# Tuning a minibinder against the response regulator rcp1

The target is the response regulator rcp1 from Bacteroidota, possibly a single domain of it.

Target sequence: MSKEHYHLLLADDDEDDCLFFKEALDEIAVSNDLLMVHDGVQLMDYLKNNIVNLPEVVFLDLNMPRKNGLECLDEIKNDEKLKNLPIIIFSTSLDSEIVNRLYQQGASYYIRKPGEFSKLKSVINKALTIASENNFTQPERANFILQP

Starting minibinder, 76 residues: PTYKELIAMLYEPTDAYQEAEDERNRLIRLAKDLRRNGLGGAEEAEARVRIKRAIMAVNQAIRIEIKRQIAEVLAQ

Predicted structure:
């Protein structure tokens, strides 16, 4: 009993980053369907219109137009119907003040986008493994940043 | 190279471009703040901006060529 299928959403406005995520996911060889949205307004519209069929986890980029990832996380965690949706932050930055704020706001994990494609595959695979093992329960702060 | 190999090859210069872009933007803000506050170091920060721009240009040229090869593979 090891085959799992993942219903995933990626929110990221950069076409190349979306392509890399999709190709990395395809190479991991796990069954999945991946929905992509490209700004924070698209993300919130999708989630609010699909309350009865939410993704299992959202990978959320911080730097998006119209509504950034910090604003999206705040809105999600203050909505009674969305607050339990697991959110993994996926960003190029490790600003410690922002990371601490994301932890306090209830993000499940923080991933700094790695510099090598093999490490991108590794960290996505680790995130999905955690999804199957612990229902994306927020870890203690020391383990919040997920390493490849 | 295969499509998958080209995507993997595109990743590293894209990351290098983005890292240099972020640092360039930080250095531009730093230089501006140093000049506004009458502090030293703005000229050094501006020199580092020029270095980051050169890194961006090199990686963008690499990205353009890899994207051309991707388009060629997809057309076949």
């Amino acid at each position: 009993m090891s085959k799992e299928h993942y219903h995933l959403l990626l929110a990221d406005d950069d076409e190349d980053d979306c392509l890399f995520f999709k190709e990395a996911l395809d190479e991991i060889a796990v069954s999945n369907d991946l929905l992509m949205v490209h700004d924070g307004v698209q993300l919130m519209d999708y989630l609010k219109n699909n309350i009865v069929n939410l993704p299992e986890v959202v990978f959320l980029d911080l730097n998006m137009p119209r509504k950034n990832g910090l604003e999206c996380l705040d809105e999600i965690k203050n909505d009674e119907k969305l607050k339990n949706l697991p959110i993994i932050i996926f960003s190029t930055s490790l600003d410690s003040e922002i990371v601490n704020r994301l932890y306090q706001q209830g993000a499940s994990y923080y991933i700094r986008k790695p510099g090598e494609f093999s490490k991108l595959k590794s960290v996505i695979n680790k995130a999905l493994t955690i999804a199957s093992e612990n229902n994306f329960t927020q870890p203690e702060r020391a383990n919040f940043i997920l390493q490849p | 190279p295969t499509y998958k190999e080209l995507i993997a090859m595109l990743y590293e210069p894209t990351d290098a471009y983005q890292e240099a872009e972020d640092e360039r933007n930080r250095l531009i803000r730093l230089a501006k703040d140093l000049r506004r506050n009458g502090l030293g170091g703005a000229e050094e920060a501006e020199a580092r901006v020029r270095i980051k721009r050169a890194i961006m240009a090199v990686n963008q040229a690499i990205r353009i060529e890899i994207k051309r090869q991707i388009a060629e593979v997809l057309a076949q």

The binder lays its first helix across the target. Its I7, L10, Y11 and T14 gather around target F20, and Y11 also reaches the target's P114–E116 loop, F117 and L120. From the second helix, binder R63 and K67 form salt bridges with target D16.

All structures and outcomes here come from computation, with no assay behind them. Each step mutates the current lead, the best binder so far.

1. After Y11W, the binder is predicted to hold the target more loosely than the starting design does. Tryptophan keeps tyrosine's hydrogen bond to the target's P114 backbone and adds one to G115, but loses touch with F117. The larger ring may fit less well, despite new contacts elsewhere.

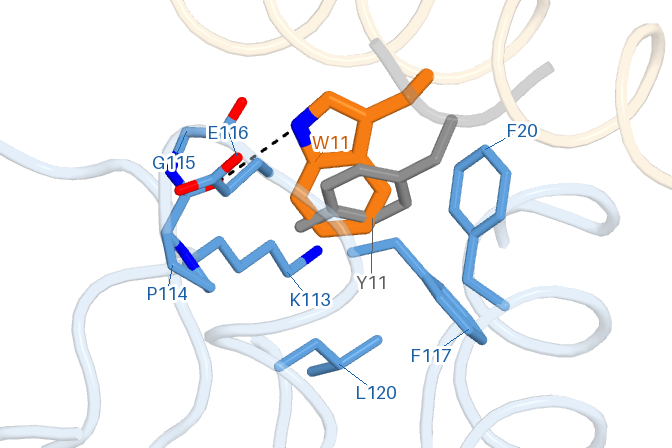
Y11W, with the old side chain gray, the new one orange, and target residues including F20, P114 and F117 blue. Each close-up shows one of several predicted models, with close polar atoms joined by dashes; the text counts only contacts that most of the models share.

2. Y11R is modeled next, and it appears to impair binding severely. The binder no longer settles into a reliable position. A flexible, charged side chain is probably a poor substitute for a ring among the target's nonpolar F20, F117 and L120.

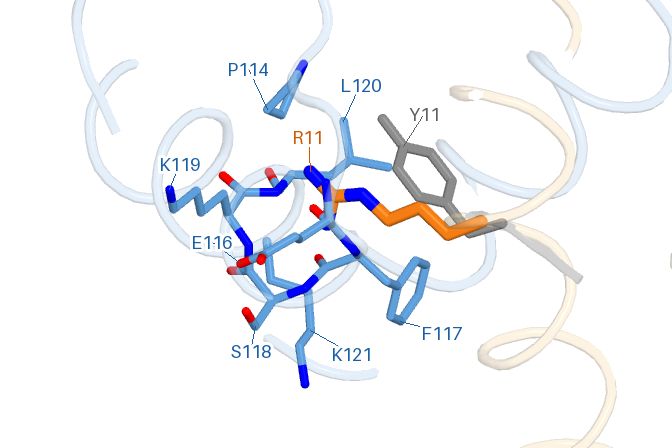
Y11R laid onto the earlier pose, near target P114, F117 and L120.

3. Together, L10G, E12H and Q18R sharply reduce predicted binding, leaving the binder's placement uncertain. In the lead, L10 touches target F20, E12 sits near the like-charged target E116, and Q18 hydrogen-bonds to target D17. Glycine could cost both packing and helix stability, though its effect is not isolated.

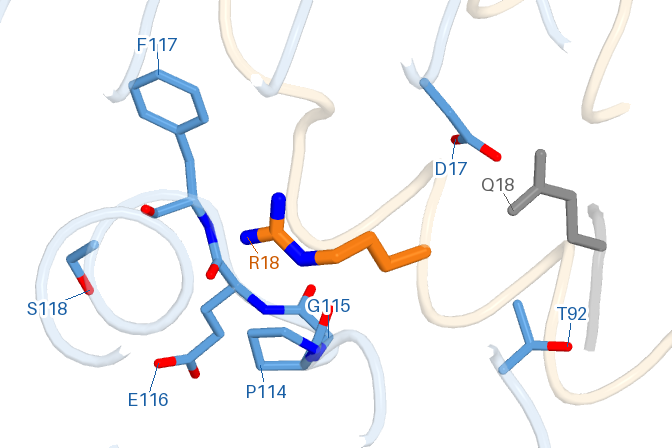
Q18R superimposed on the earlier pose, with target D17, T92 and P114.

4. With A8G, D22S and K67Y, the expected grip is far looser than the lead's, and no dependable complex emerges. A8 had rested against target F117, D22 had grazed target T92, and K67 had paired with target D16. Lost packing, a lost charge pair or a floppier helix could each contribute.

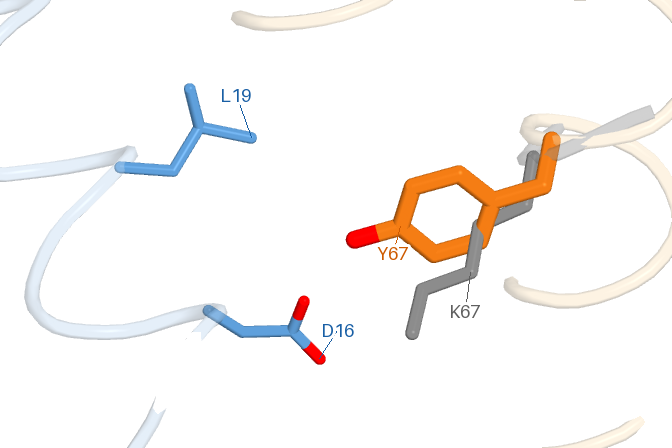
K67Y placed on the earlier pose, beside target D16 and L19.

5. Modeling R63W suggests badly impaired binding, with no clear docking position. Tryptophan cannot replace arginine's salt bridge to target D16, so this acidic spot seems to favor a positive partner. The starting design remains the lead.

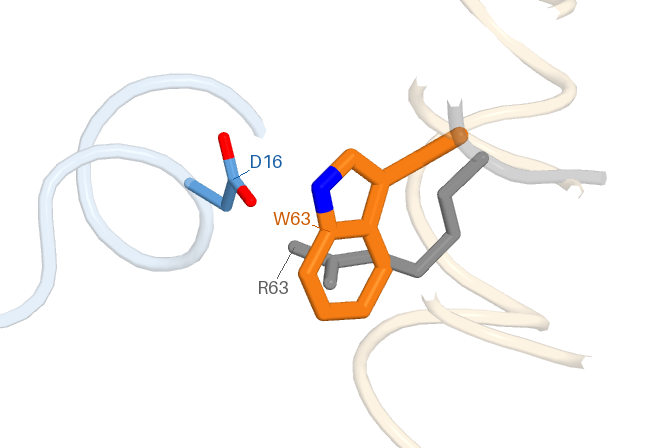
R63W overlaid on the earlier pose, next to target D16.

6. What Y3M, D15I and Q18R do to predicted binding is improve it. Position 3 gives up its hydrogen bond to target E23, which binder K4 now touches. I15 lies against target G115, as the aspartate did, while removing a negative charge near an acidic surface. R18 replaces a hydrogen bond to target D17 with salt bridges to target D14 and D17, despite target K113 nearby. Better charge matching is plausible, but no single mutation can claim the gain. All three carry forward.

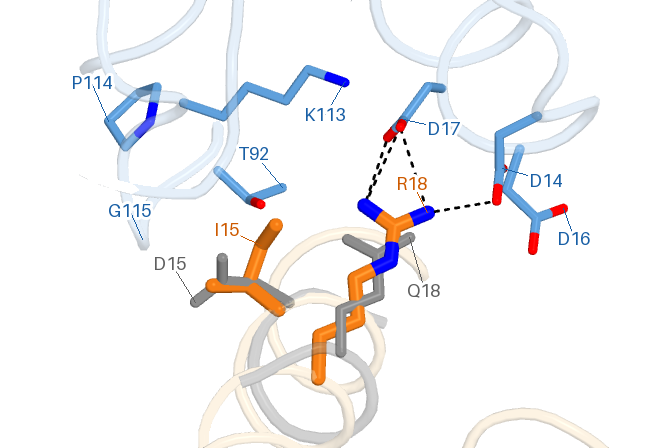
Q18R and D15I with target D14, D17, K113 and G115.

7. After K4H, Y11M and R63Y, the modeled binder holds on more loosely than the current lead. H4 adds a hydrogen bond to target E23, but M11 loses target P114 and G115, including the backbone hydrogen bond. Y63 trades the salt bridge with target D16 for a hydrogen bond and packing. The losses apparently outweigh the gains.

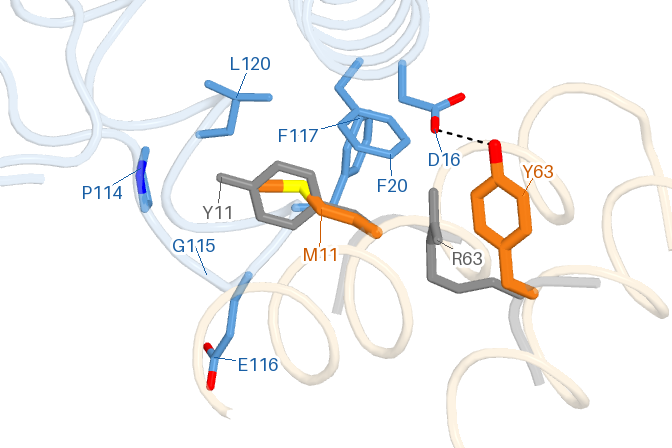
Y11M and R63Y with target D16, F20, P114 and F117.

8. Y11F, modeled alone, appears to impair binding. The ring still meets target F20 and F117, but loses P114 and L120, and binder A8 slips off target F117. With the hydroxyl goes the hydrogen bond to the target's P114 backbone, which may help seat the ring.

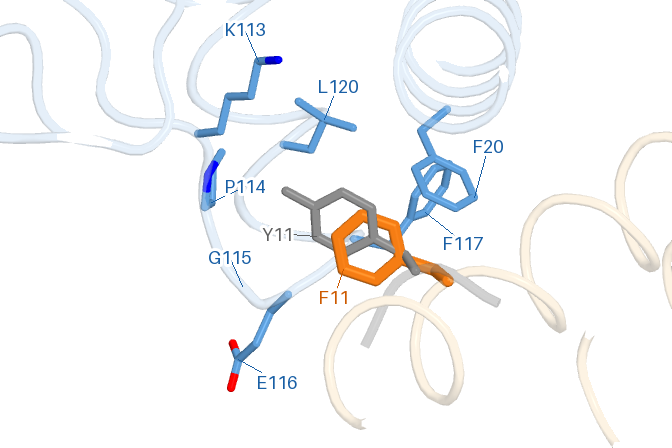
Y11F among target F20, P114, F117 and L120.

9. The K4D, A8G and Y11A variant greatly reduces predicted binding and cannot be placed with confidence. It strips away side chains that touched target F117 and puts an acid where lysine met target E23. Either change could hurt.

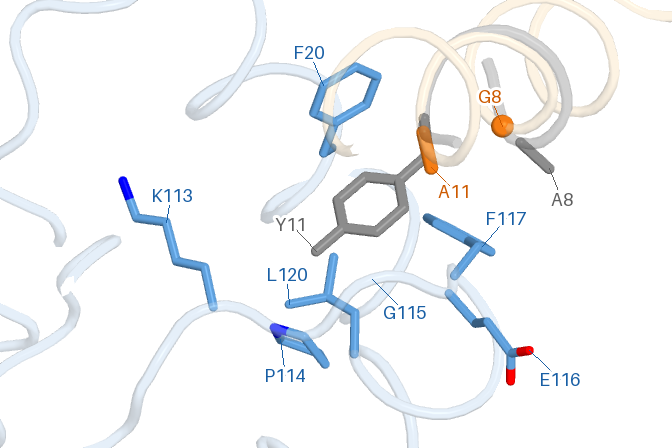
Y11A and A8G mapped onto the earlier pose, near target F20, F117 and L120.

10. After Y11W, now tried on the lead from step 6, the predicted hold is far looser. Tryptophan keeps the hydrogen bond to target P114 and most of the packing, exchanging target G115 for K113. These contacts do not explain so large a drop.

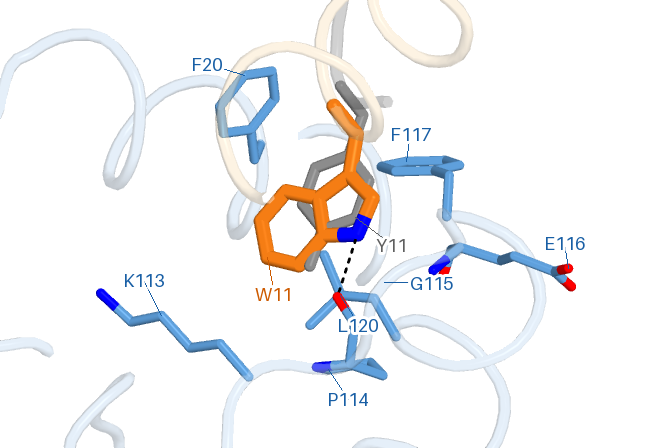
Y11W with target F20, K113, P114 and G115.

11. The mutation modeled here is E19Y, and it appears to enhance binding. Glutamate had no lasting contact, whereas tyrosine lies against target T92 and R112 and hydrogen-bonds to the target's K113 backbone. Binder R18 also gains contact with target T92. A ring with a polar tip seems well suited to extending the interface here, and Y19 joins the lead.

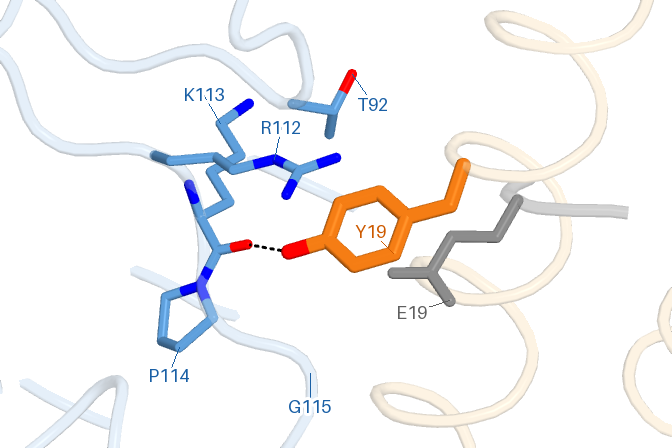
E19Y beside target T92, R112 and K113.

12. Relative to that lead, P13A improves computed binding. Neither residue makes steady contact with the target, but proline strains helices, so alanine may let its neighbors settle. Binder E12 gains a hydrogen bond to the target's F117 backbone, while K4 leaves target E23 and Y11 leaves target G115. A13 is kept.

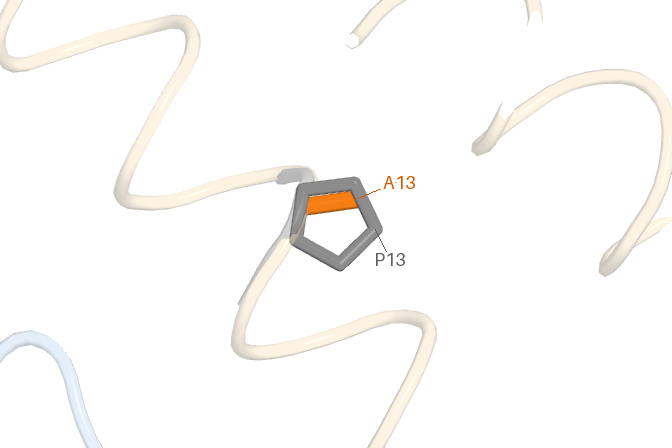
P13A, with no target residue close enough to draw.

13. After Y19I, the binder is expected to hold on more loosely. Isoleucine keeps none of tyrosine's contacts with target T92, R112 and K113, and binder D22 loses target S93. Hydrophobicity alone seems insufficient without tyrosine's reach or hydroxyl.

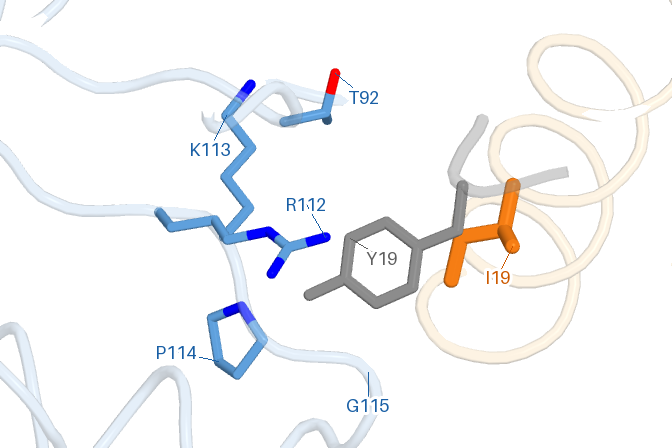
Y19I near target T92, R112 and K113.

14. Modeled together, I7N, Y11F and R18E appear to weaken binding greatly. I7 had packed against target L19, F20 and E23, while N7 only brushes target F20. F11 keeps its packing but lacks the backbone hydrogen bond. E18 faces target D14 and D17 with a like charge, probably turning attraction into repulsion.

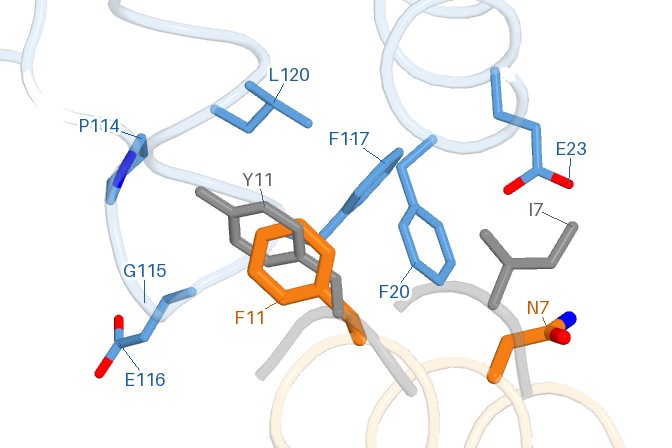
Y11F and I7N with target F20, E23 and P114.

15. Combining K4H, A8I and Y11W cuts predicted binding steeply. K4 had touched target E27, and H4 hydrogen-bonds to both it and target E23. I8 keeps alanine's contact with target F117, and W11 exchanges target E116 for K113. The contacts offer no clear cause, though the earlier tryptophan results make W11 a suspect.

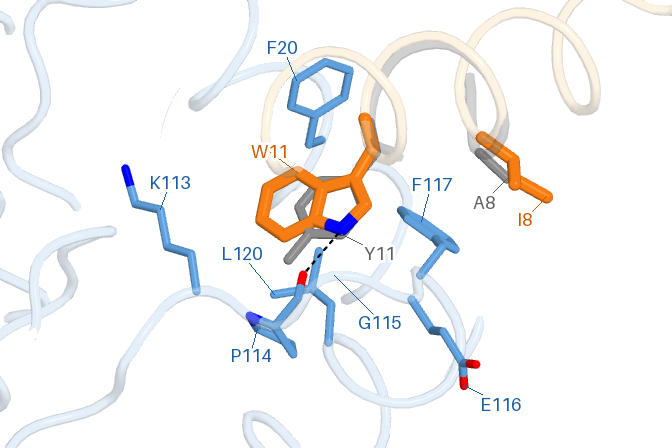
Y11W and A8I with target F20, P114, F117 and L120.

16. With T14M, the modeled hold is looser than the lead's. Methionine retains threonine's contact with target F20 and also reaches D16, perhaps pushing nonpolar bulk against an acid that prefers water or a positive partner.

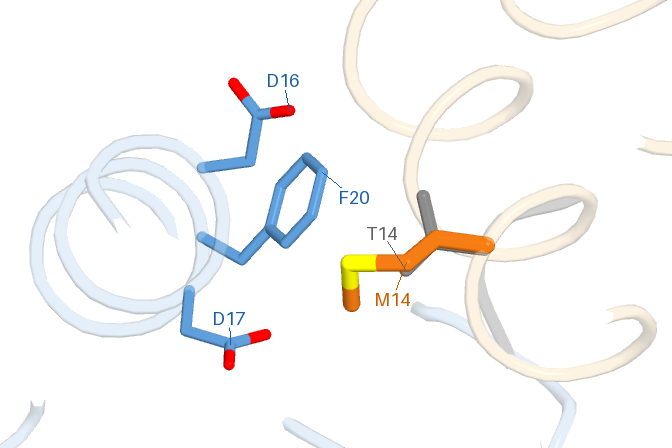
T14M beside target D16, D17 and F20.

17. When T14L is modeled, it appears to impair binding. Leucine reaches beyond target F20 to D16 and D17. Binder R18 gains salt bridges, but I7 loses target L19 and E23, and A8 loses target F117. Extra bulk again seems unwelcome here, and may shift the helix.

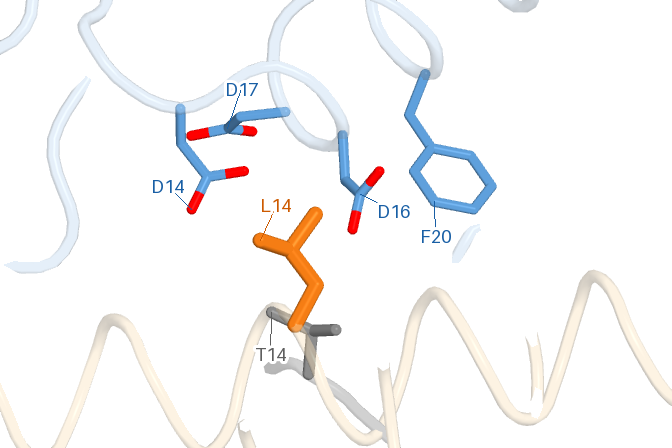
T14L with target D14, D16, D17 and F20.

The best design is the lead from step 12, carrying Y3M, P13A, D15I, Q18R and E19Y. It is predicted to bind far better than the start, with a confidently modeled interface.

Final sequence: PTMKELIAMLYEATIAYRYAEDERNRLIRLAKDLRRNGLGGAEEAEARVRIKRAIMAVNQAIRIEIKRQIAEVLAQ

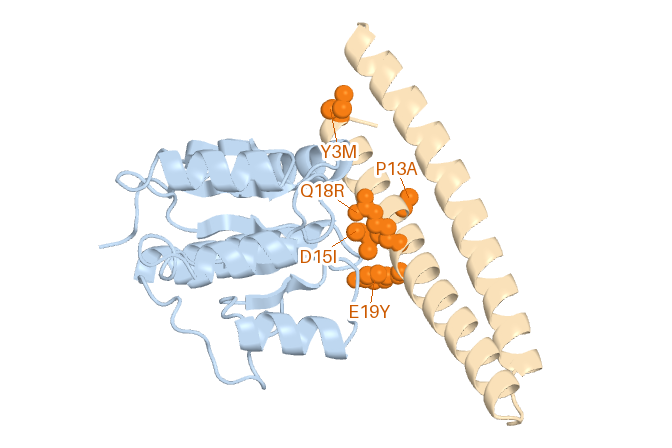
The final complex, target pale blue and binder pale orange, with side chains that differ from the start as orange spheres.

The predictions favor a continuous helix that covers target F20 and F117 with binder I7, A8, L10, Y11 and T14. Position 11 wants tyrosine, which combines ring packing with a hydrogen bond to the target backbone; phenylalanine, tryptophan and arginine each fall short. Position 14 prefers compact threonine to methionine or leucine. Tyrosine at 19 extends the interface to target T92, R112 and K113, and alanine beats proline at 13.

Around that core, the predictions favor positive binder side chains at 18, 63 and 67, facing target D14, D16 and D17, although only position 63 was tested alone. They argue against extra bulk at 11 or 14 and, more tentatively because the mutations came in groups, against glycine in the binding helix or acids facing the target's acidic patches.